Target, a radical SAM core domain-containing protein from Zestosphaera tikiterensis: MPPTHIKHHHQNKLEETATYKLFIPALKGRLSVVSLTSGGIVKIDWKAWTPQVYEALTGVNGVKAVERVKENVKLVNELSTSRPEPPLLVVSTLLVPGYVTIEEVEHIAEFLANVNPNIPYVLLAFYPKHLMSDLPTTSREHAFKAYEVARNAGLKEVFIGNVWLLSNSYTVKT

Starting design, a 79-residue minibinder: MFKLLLKDADEAKTAEELDEILILLYILAKRYAESGHKGAKEMRSALEDLKEELEERGFSEEVKEEMKRIIEKAIKELQ

Predicted starting complex, target first:
């Protein structure tokens, strides 16, 4: 199955649109309605647990966004486990210093573990390029402690992405 | 699923994009190894070596082509 974006199939996807009443604004990567029905890869970027933090990072309504991300995770997980060839669900969180704390990660990980402890969770190191250029890169301590709390929440597959970007420029509370 | 990742690898232009694909490949290799597929263990080892190379060199066409070779082998042996 070729990867497709939902918006590229408007005319020929009336059946899929009518079948799936999905509003998945937080989905990233090569997600499409076709991918969901054919068992493709679905990657959900969960930016923050706390609505105010989510809104600060994205500019969208944080209450609605967090609610929608939770709904999308549950839906995609159900699809991935209820079919012979389910989509691969992966959730990621960007560790933005000063915004995405260890507590934010812990809450997200607890929710994911309650849904399905086998959901892969990727913790991404932040690098300040053009946006938020006054922030440091994610520290090693921040990333490894986030990893520890995610594992302790019950998740069996936790990863640290962009590991080479990690620094030692700050410490986090334990 | 490997065919989609092969296309992603071919189109990747940054270390971040390659790292993302590498993590997905590692997840898949683990799943195939748990199902008893013989070549999955070798695939995991190759991916670990590639991760080290990516971390040392960053994005390069050599790292990209090695990733594609690993995926192509997986398509042939695990699909």
């Amino acid at each position: 199955m070729p990867p497709t974006h939902i918006k590229h199939h408007h005319q020929n996807k009336l059946e899929e649109t009518a079948t799936y009443k999905l509003f998945i604004p937080a989905l990233k990567g090569r997600l499409s309605v076709v991918s969901l029905t054919s068992g493709g890869i679905v990657k959900i970027d969960w930016k923050a647990w706390t609505p105010q933090v989510y809104e600060a990072l994205t500019g969208v309504n944080g209450v609605k966004a967090v609610e929608r991300v939770k709904e999308n995770v549950k839906l995609v997980n159900e699809l991935s486990t209820s079919r012979p060839e389910p989509p691969l669900l992966v959730v990621s969180t960007l560790l933005v210093p000063g915004y995405v704390t260890i507590e934010e990660v812990e809450h997200i990980a607890e929710f994911l573990a309650n849904v399905n402890p086998n959901i892969p969770y990727v913790l991404l190191a932040f690098y300040p390029k053009h946006l938020m250029s006054d922030l440091p890169t994610t520290s090693r301590e921040h990333a490894f402690k986030a990893y520890e709390v995610a594992r302790n929440a019950g998740l069996k597959e936790v990863f640290i992405g962009n590991v080479w970007l990690l620094s030692n420029s700050y410490t986090v509370k334990t | 699923m490997f065919k989609l990742l092969l296309k992603d690898a071919d189109e990747a232009k940054t270390a971040e994009e390659l790292d993302e694909i590498l993590i997905l490949l590692y997840i898949l290799a683990k799943r195939y190894a748990e199902s008893g597929h013989k070549g999955a263990k070798e695939m995991r080892s190759a991916l670990e070596d590639l991760k080290e190379e990516l971390e040392e060199r960053g994005f390069s066409e050599e790292v990209k082509e090695e990733m594609k070779r690993i995926i192509e082998k997986a398509i042939k042996e695990l699909q």

The site comprised a largely hydrophobic strand surface of the target (Ile41, Val90, Val122, Phe159), charged Lys43 and Glu157, and nearby Asn162 and Trp164. The binder lay against it mainly through helix 2. All structures and binding effects were computed; none was tested experimentally.

The first candidate was D19P+L54M. Asp19 in helix 2 had hydrogen-bonded to the backbone of target Asn162 and packed on target Trp164, which Leu54 in helix 3 only grazed. The predicted effect was strongly negative. Pro19 still met that tryptophan, Met54 made no stable contact, and the binder shifted. Proline could not form the hydrogen bond and probably strained the helix.

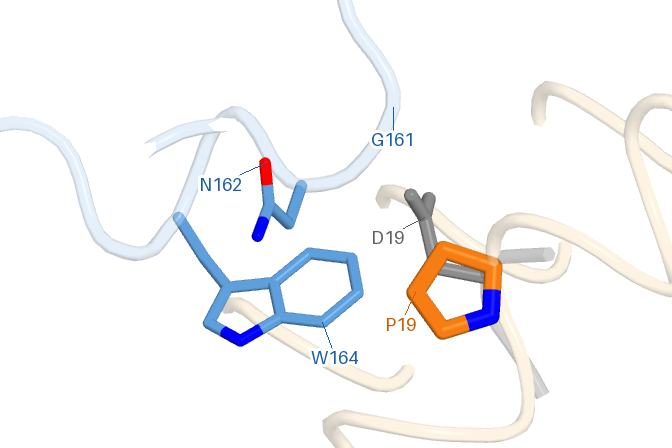
D19P beside target Gly161, Asn162 and Trp164, with the old side chain gray, the new one orange and target residues blue. These views use one predicted model apiece and draw its polar contacts as dashes; a bond that most other predictions lack is treated as absent in the text.

D19E+L54D replaced the same two residues bordering target Trp164. It scored far below the starting design. Glu19 kept the hydrogen bond and packed on target Gly161, Asn162 and Trp164, while Asp54 remained marginal. The pose moved, perhaps to accommodate the longer acid, although a charge replacing Leu54 might also have disturbed the fold.

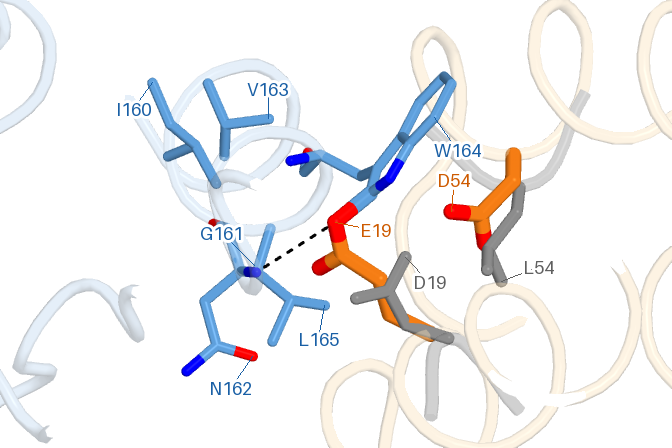
D19E+L54D near target Gly161, Asn162 and Trp164.

L4A+E16M changed Leu4 in helix 1, which lacked a stable target contact, and Glu16 in helix 2, which rested on target Trp164. Computed binding stayed about level, and the starting design was retained. Ala4 remained off the interface and Met16 lay against target Asn162 and Leu165, apparently an even exchange.

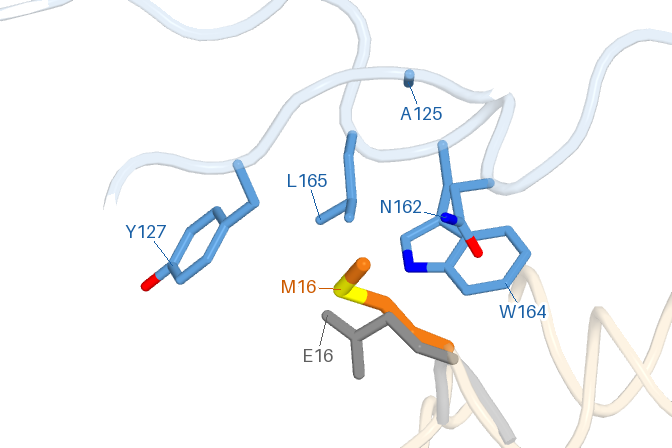
E16M near target Asn162, Trp164 and Leu165.

In L5W+Y26L, Leu5 of helix 1 had brushed target Ile41, and Tyr26 of helix 2 had packed on target Phe159. The candidate came out ahead in the prediction and became the best design so far. Trp5 and Leu26 packed on those respective partners, and a shifted pose brought binder Met1, Leu28 and Glu62 onto target Gly39, Ile41 and Trp164, in that order. Hydrophobic fit may have improved at either position.

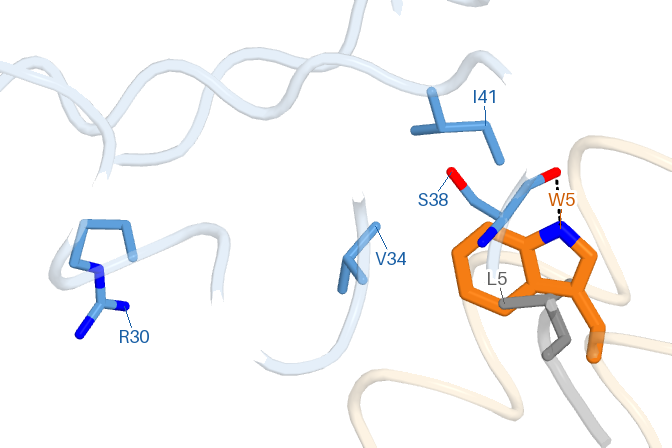
L5W beside target Ser38 and Ile41.

E16S+E20I removed two helix 2 acids: Glu16, by then against target Tyr127, and Glu20, salt-bridged to target Lys43. The predicted effect was neutral, and the pair was not kept. Ile20 still packed on the lysine, while Ser16 hydrogen-bonded to target Asn162, possibly offsetting the lost salt bridge.

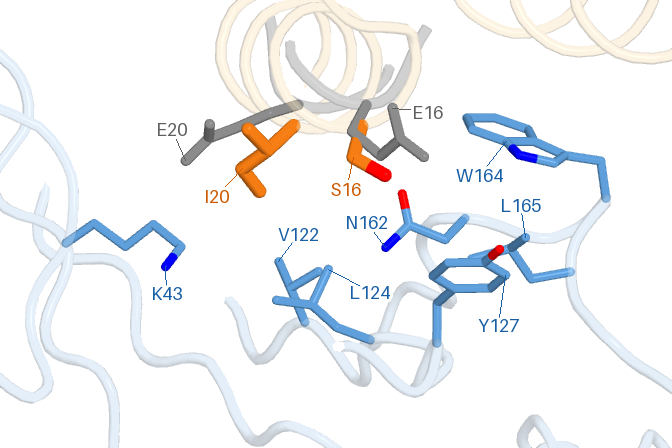
E16S+E20I near target Lys43, Tyr127 and Asn162.

L24Y enlarged a helix 2 residue that had rested on target Val90. It scored about level with the best design so far and was set aside. Tyr24 reached target Ile41 as well, but the binder moved and its Glu20 stopped packing on target Lys43, so gain and loss may have cancelled.

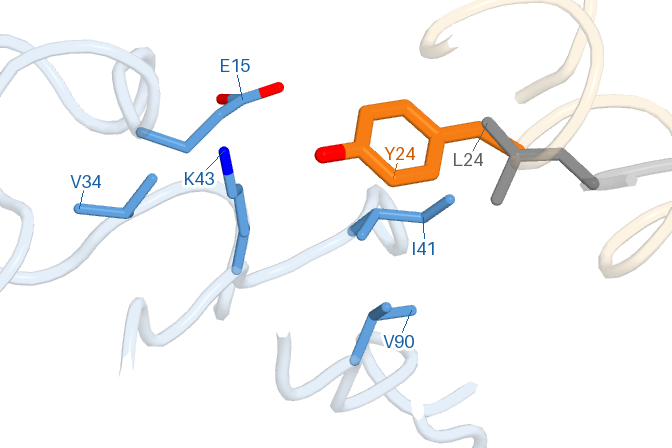
L24Y among target Ile41, Lys43 and Val90.

L24Y+L26V altered the leucines on target Val90 and Phe159. Computed binding again changed little, and neither substitution was adopted. Tyr24 behaved as before and Val26 kept the phenylalanine contact, suggesting that a smaller aliphatic side chain sufficed there.

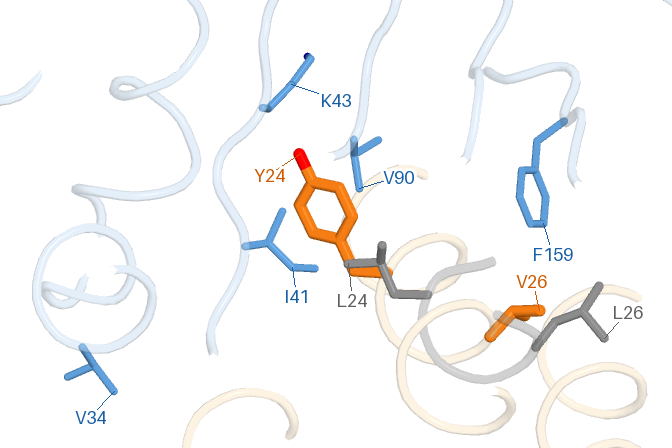
L24Y+L26V near target Ile41, Val90 and Phe159.

W5L+E20D reverted the tryptophan on target Ile41 and shortened the acid paired with target Lys43. Computed binding went up, making this the best design so far. Asp20 kept the salt bridge and Leu5 only skimmed target Thr37 and Ile41, while binder Met1 settled on target Ile41 and binder Leu4 on target Ser38. Less bulk may have let the N-terminus seat better, but the two substitutions were not separated.

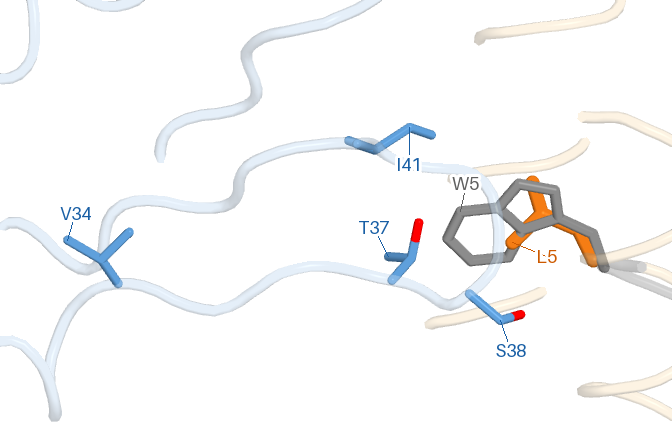
W5L beside target Thr37, Ser38 and Ile41.

M1W+D19Q changed the N-terminal methionine, which lay on target Gly39 and Ile41, and the aspartate bonded to target Asn162. It came out far behind in the prediction. Gln19 preserved that bond, and Trp1 covered target Gly39 through Ile41 and hydrogen-bonded to the Gly39 backbone. However, the pose shifted and binder Asp8 lost a hydrogen bond to target Ser38. Either larger side chain could have displaced the binder.

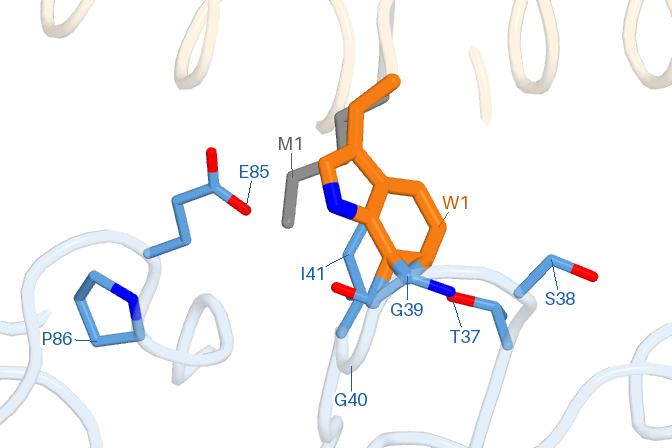
M1W beside target Gly39, Gly40 and Ile41.

E66A truncated a helix 4 glutamate that had packed on target Val163. The predicted effect was positive, and the substitution was carried forward. Ala66 only lightly touched target Val163 and Trp164, and in the adjusted pose binder Leu5 packed on target Ile41. A small nonpolar residue plausibly suited this hydrophobic patch better than a carboxylate.

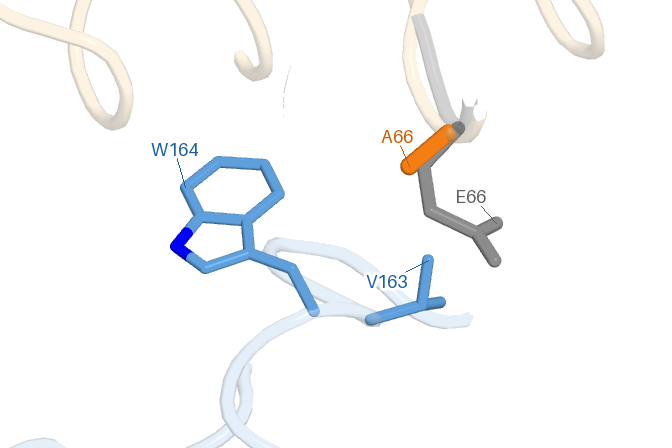
E66A near target Val163 and Trp164, with the old binder superposed on the new pose.

E16D+V63E changed two residues lying on target Trp164, from helices 2 and 4. The candidate drew level in the prediction and was not retained. Asp16 formed a salt bridge with target Lys129 and Glu63 stayed on the tryptophan, which binder Glu62 left. The exposed new ion pair may have been worth no more than the packing lost.

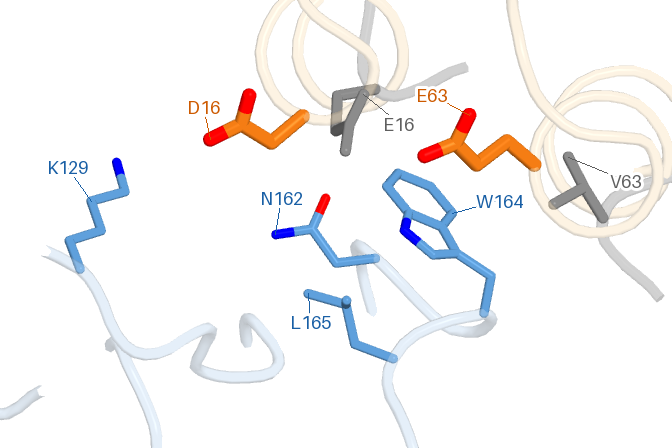
E16D+V63E near target Lys129 and Trp164.

D19E+S35A lengthened the aspartate at target Asn162 and Trp164 and replaced a helix 2 serine without stable target contacts. Computed binding went down sharply. Glu19 kept the hydrogen bond and Ala35 stayed clear, but binder Leu5, Glu16 and Leu24 lost their packing on target Ile41, Trp164 and Val90, respectively. As every replacement of Asp19 had accompanied a large drop, its short reach probably mattered, though it was never changed alone.

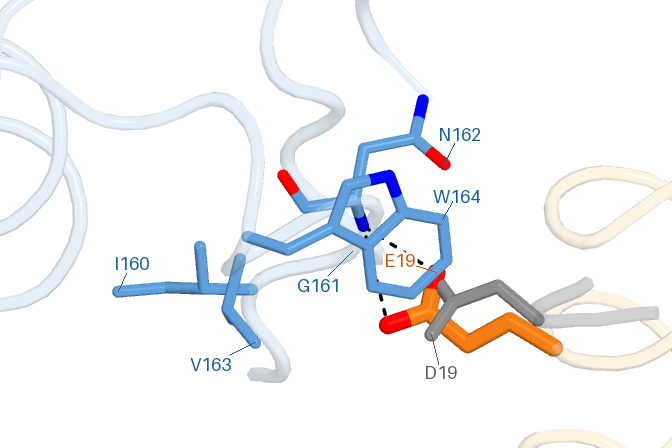
D19E beside target Gly161, Asn162 and Trp164.

E17K+E34L replaced two helix 2 glutamates, Glu17 without a stable contact and Glu34 near the like charge of target Glu157. The prediction was essentially unchanged, so neither was kept. Both new residues stayed off the target, and binder Arg31 gained packing on target Pro120. The repulsion removed had presumably been weak.

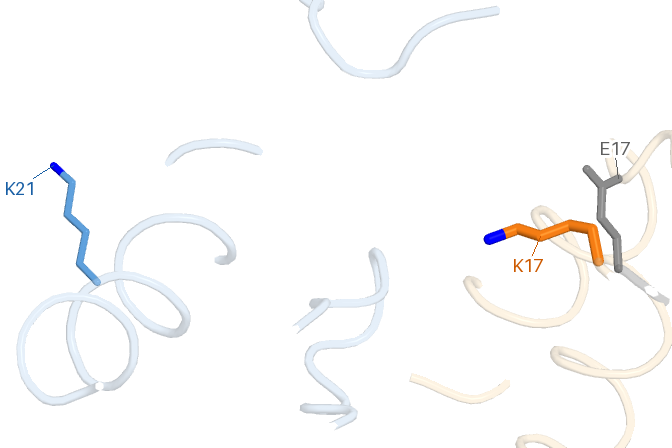
E17K near target Lys21.

In M1K+A66F, Met1 had covered target Gly39, Gly40 and Ile41, and Ala66 had grazed target Val163 and Trp164. The candidate scored below the best design so far. Lys1 kept only a glancing contact with target Gly39. Phe66 packed on both of its neighbors, but binder Glu16 and Glu62 left target Trp164. Lost N-terminal packing, crowding at the tryptophan, or both could have been responsible.

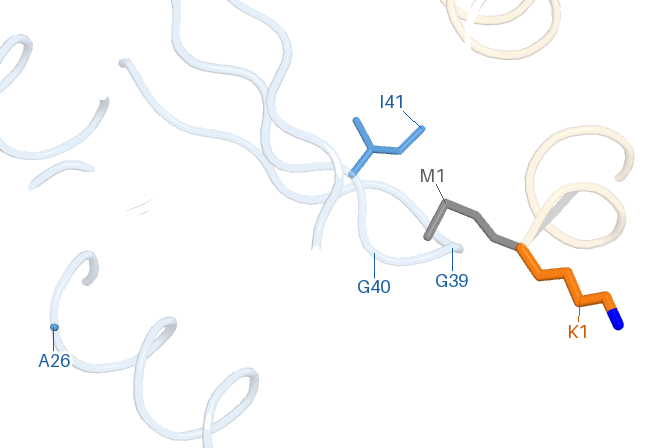
M1K beside target Gly39, Gly40 and Ile41.

K30A+R31Q removed two helix 2 positive charges. Lys30 had packed on target Glu157, while Arg31 had salt-bridged to it and hydrogen-bonded to the backbone of target Asn118. The predicted effect was negative. Ala30 scarcely reached the glutamate, and Gln31 only brushed target Leu88, Asn118 and Pro120. Losing these polar links was the likely cost.

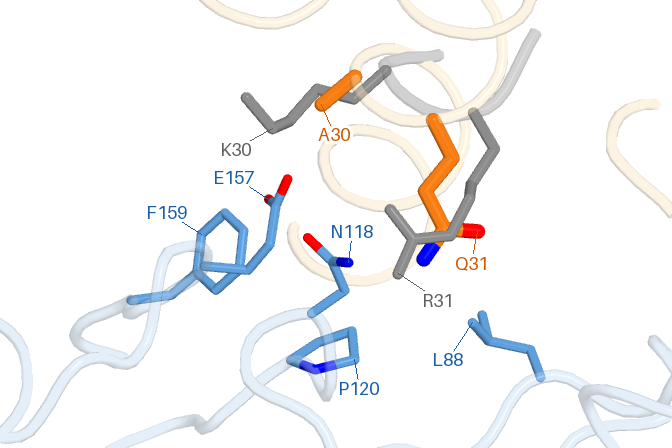
K30A+R31Q near target Asn118, Pro120 and Glu157.

V63Y+A66S changed helix 4 where Val63 had packed on target Trp164 and Ala66 had skimmed target Val163 and Trp164. It came out behind in the prediction. Tyr63 and Ser66 made the same contacts as their predecessors, while binder Glu62 left the tryptophan. That loss had been tolerated with E16D+V63E, so the contacts did not explain the decline.

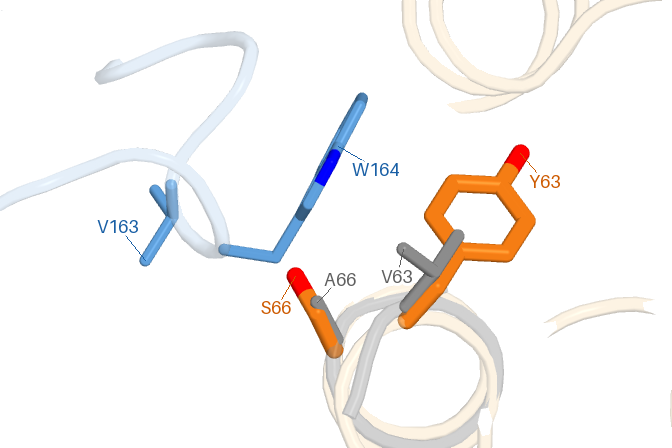
V63Y+A66S beside target Val163 and Trp164.

The best design overall carried E20D+Y26L+E66A, and it scored far above the starting design, with a confidently predicted interface.

Final sequence: MFKLLLKDADEAKTAEELDDILILLLILAKRYAESGHKGAKEMRSALEDLKEELEERGFSEEVKEAMKRIIEKAIKELQ

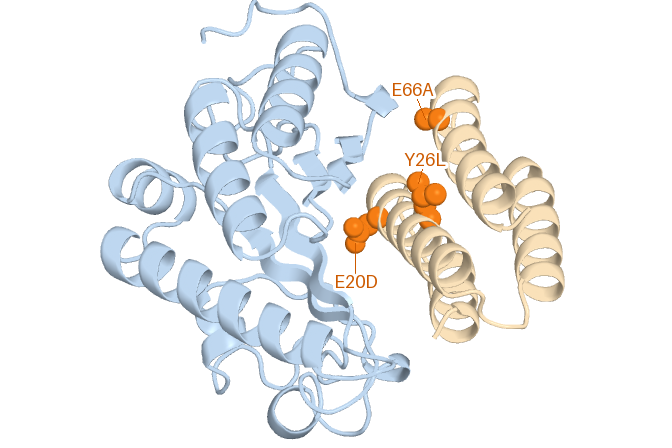
The final complex, with the target pale blue, the binder pale orange and side chains differing from the start as orange spheres.

The predictions favored a helix presenting aliphatic side chains, at binder positions 23, 24, 26, 27 and 28, to the target's Ile41, Leu88, Val90, Pro120, Val122 and Phe159. Ile23 and Ile27 were never varied, and positions 24 and 26 tolerated tyrosine and valine, respectively. Around this core, the preferred polar partners were Asp19 for the backbone of target Asn162, Asp20 for target Lys43 (though its salt bridge appeared replaceable), and Lys30 with Arg31 for target Glu157. At the edges, the models favored Met1 over target Gly39 to Ile41 and small nonpolar Ala66 beside target Val163 and Trp164, while position 16 was permissive.

The changes to avoid, all inferred from paired substitutions, were proline or a longer side chain at binder position 19, loss of both positive charges at 30 and 31, and, less certainly, replacement of Met1 or aromatic residues at 63 and 66. Additional contacts did not reliably raise computed binding.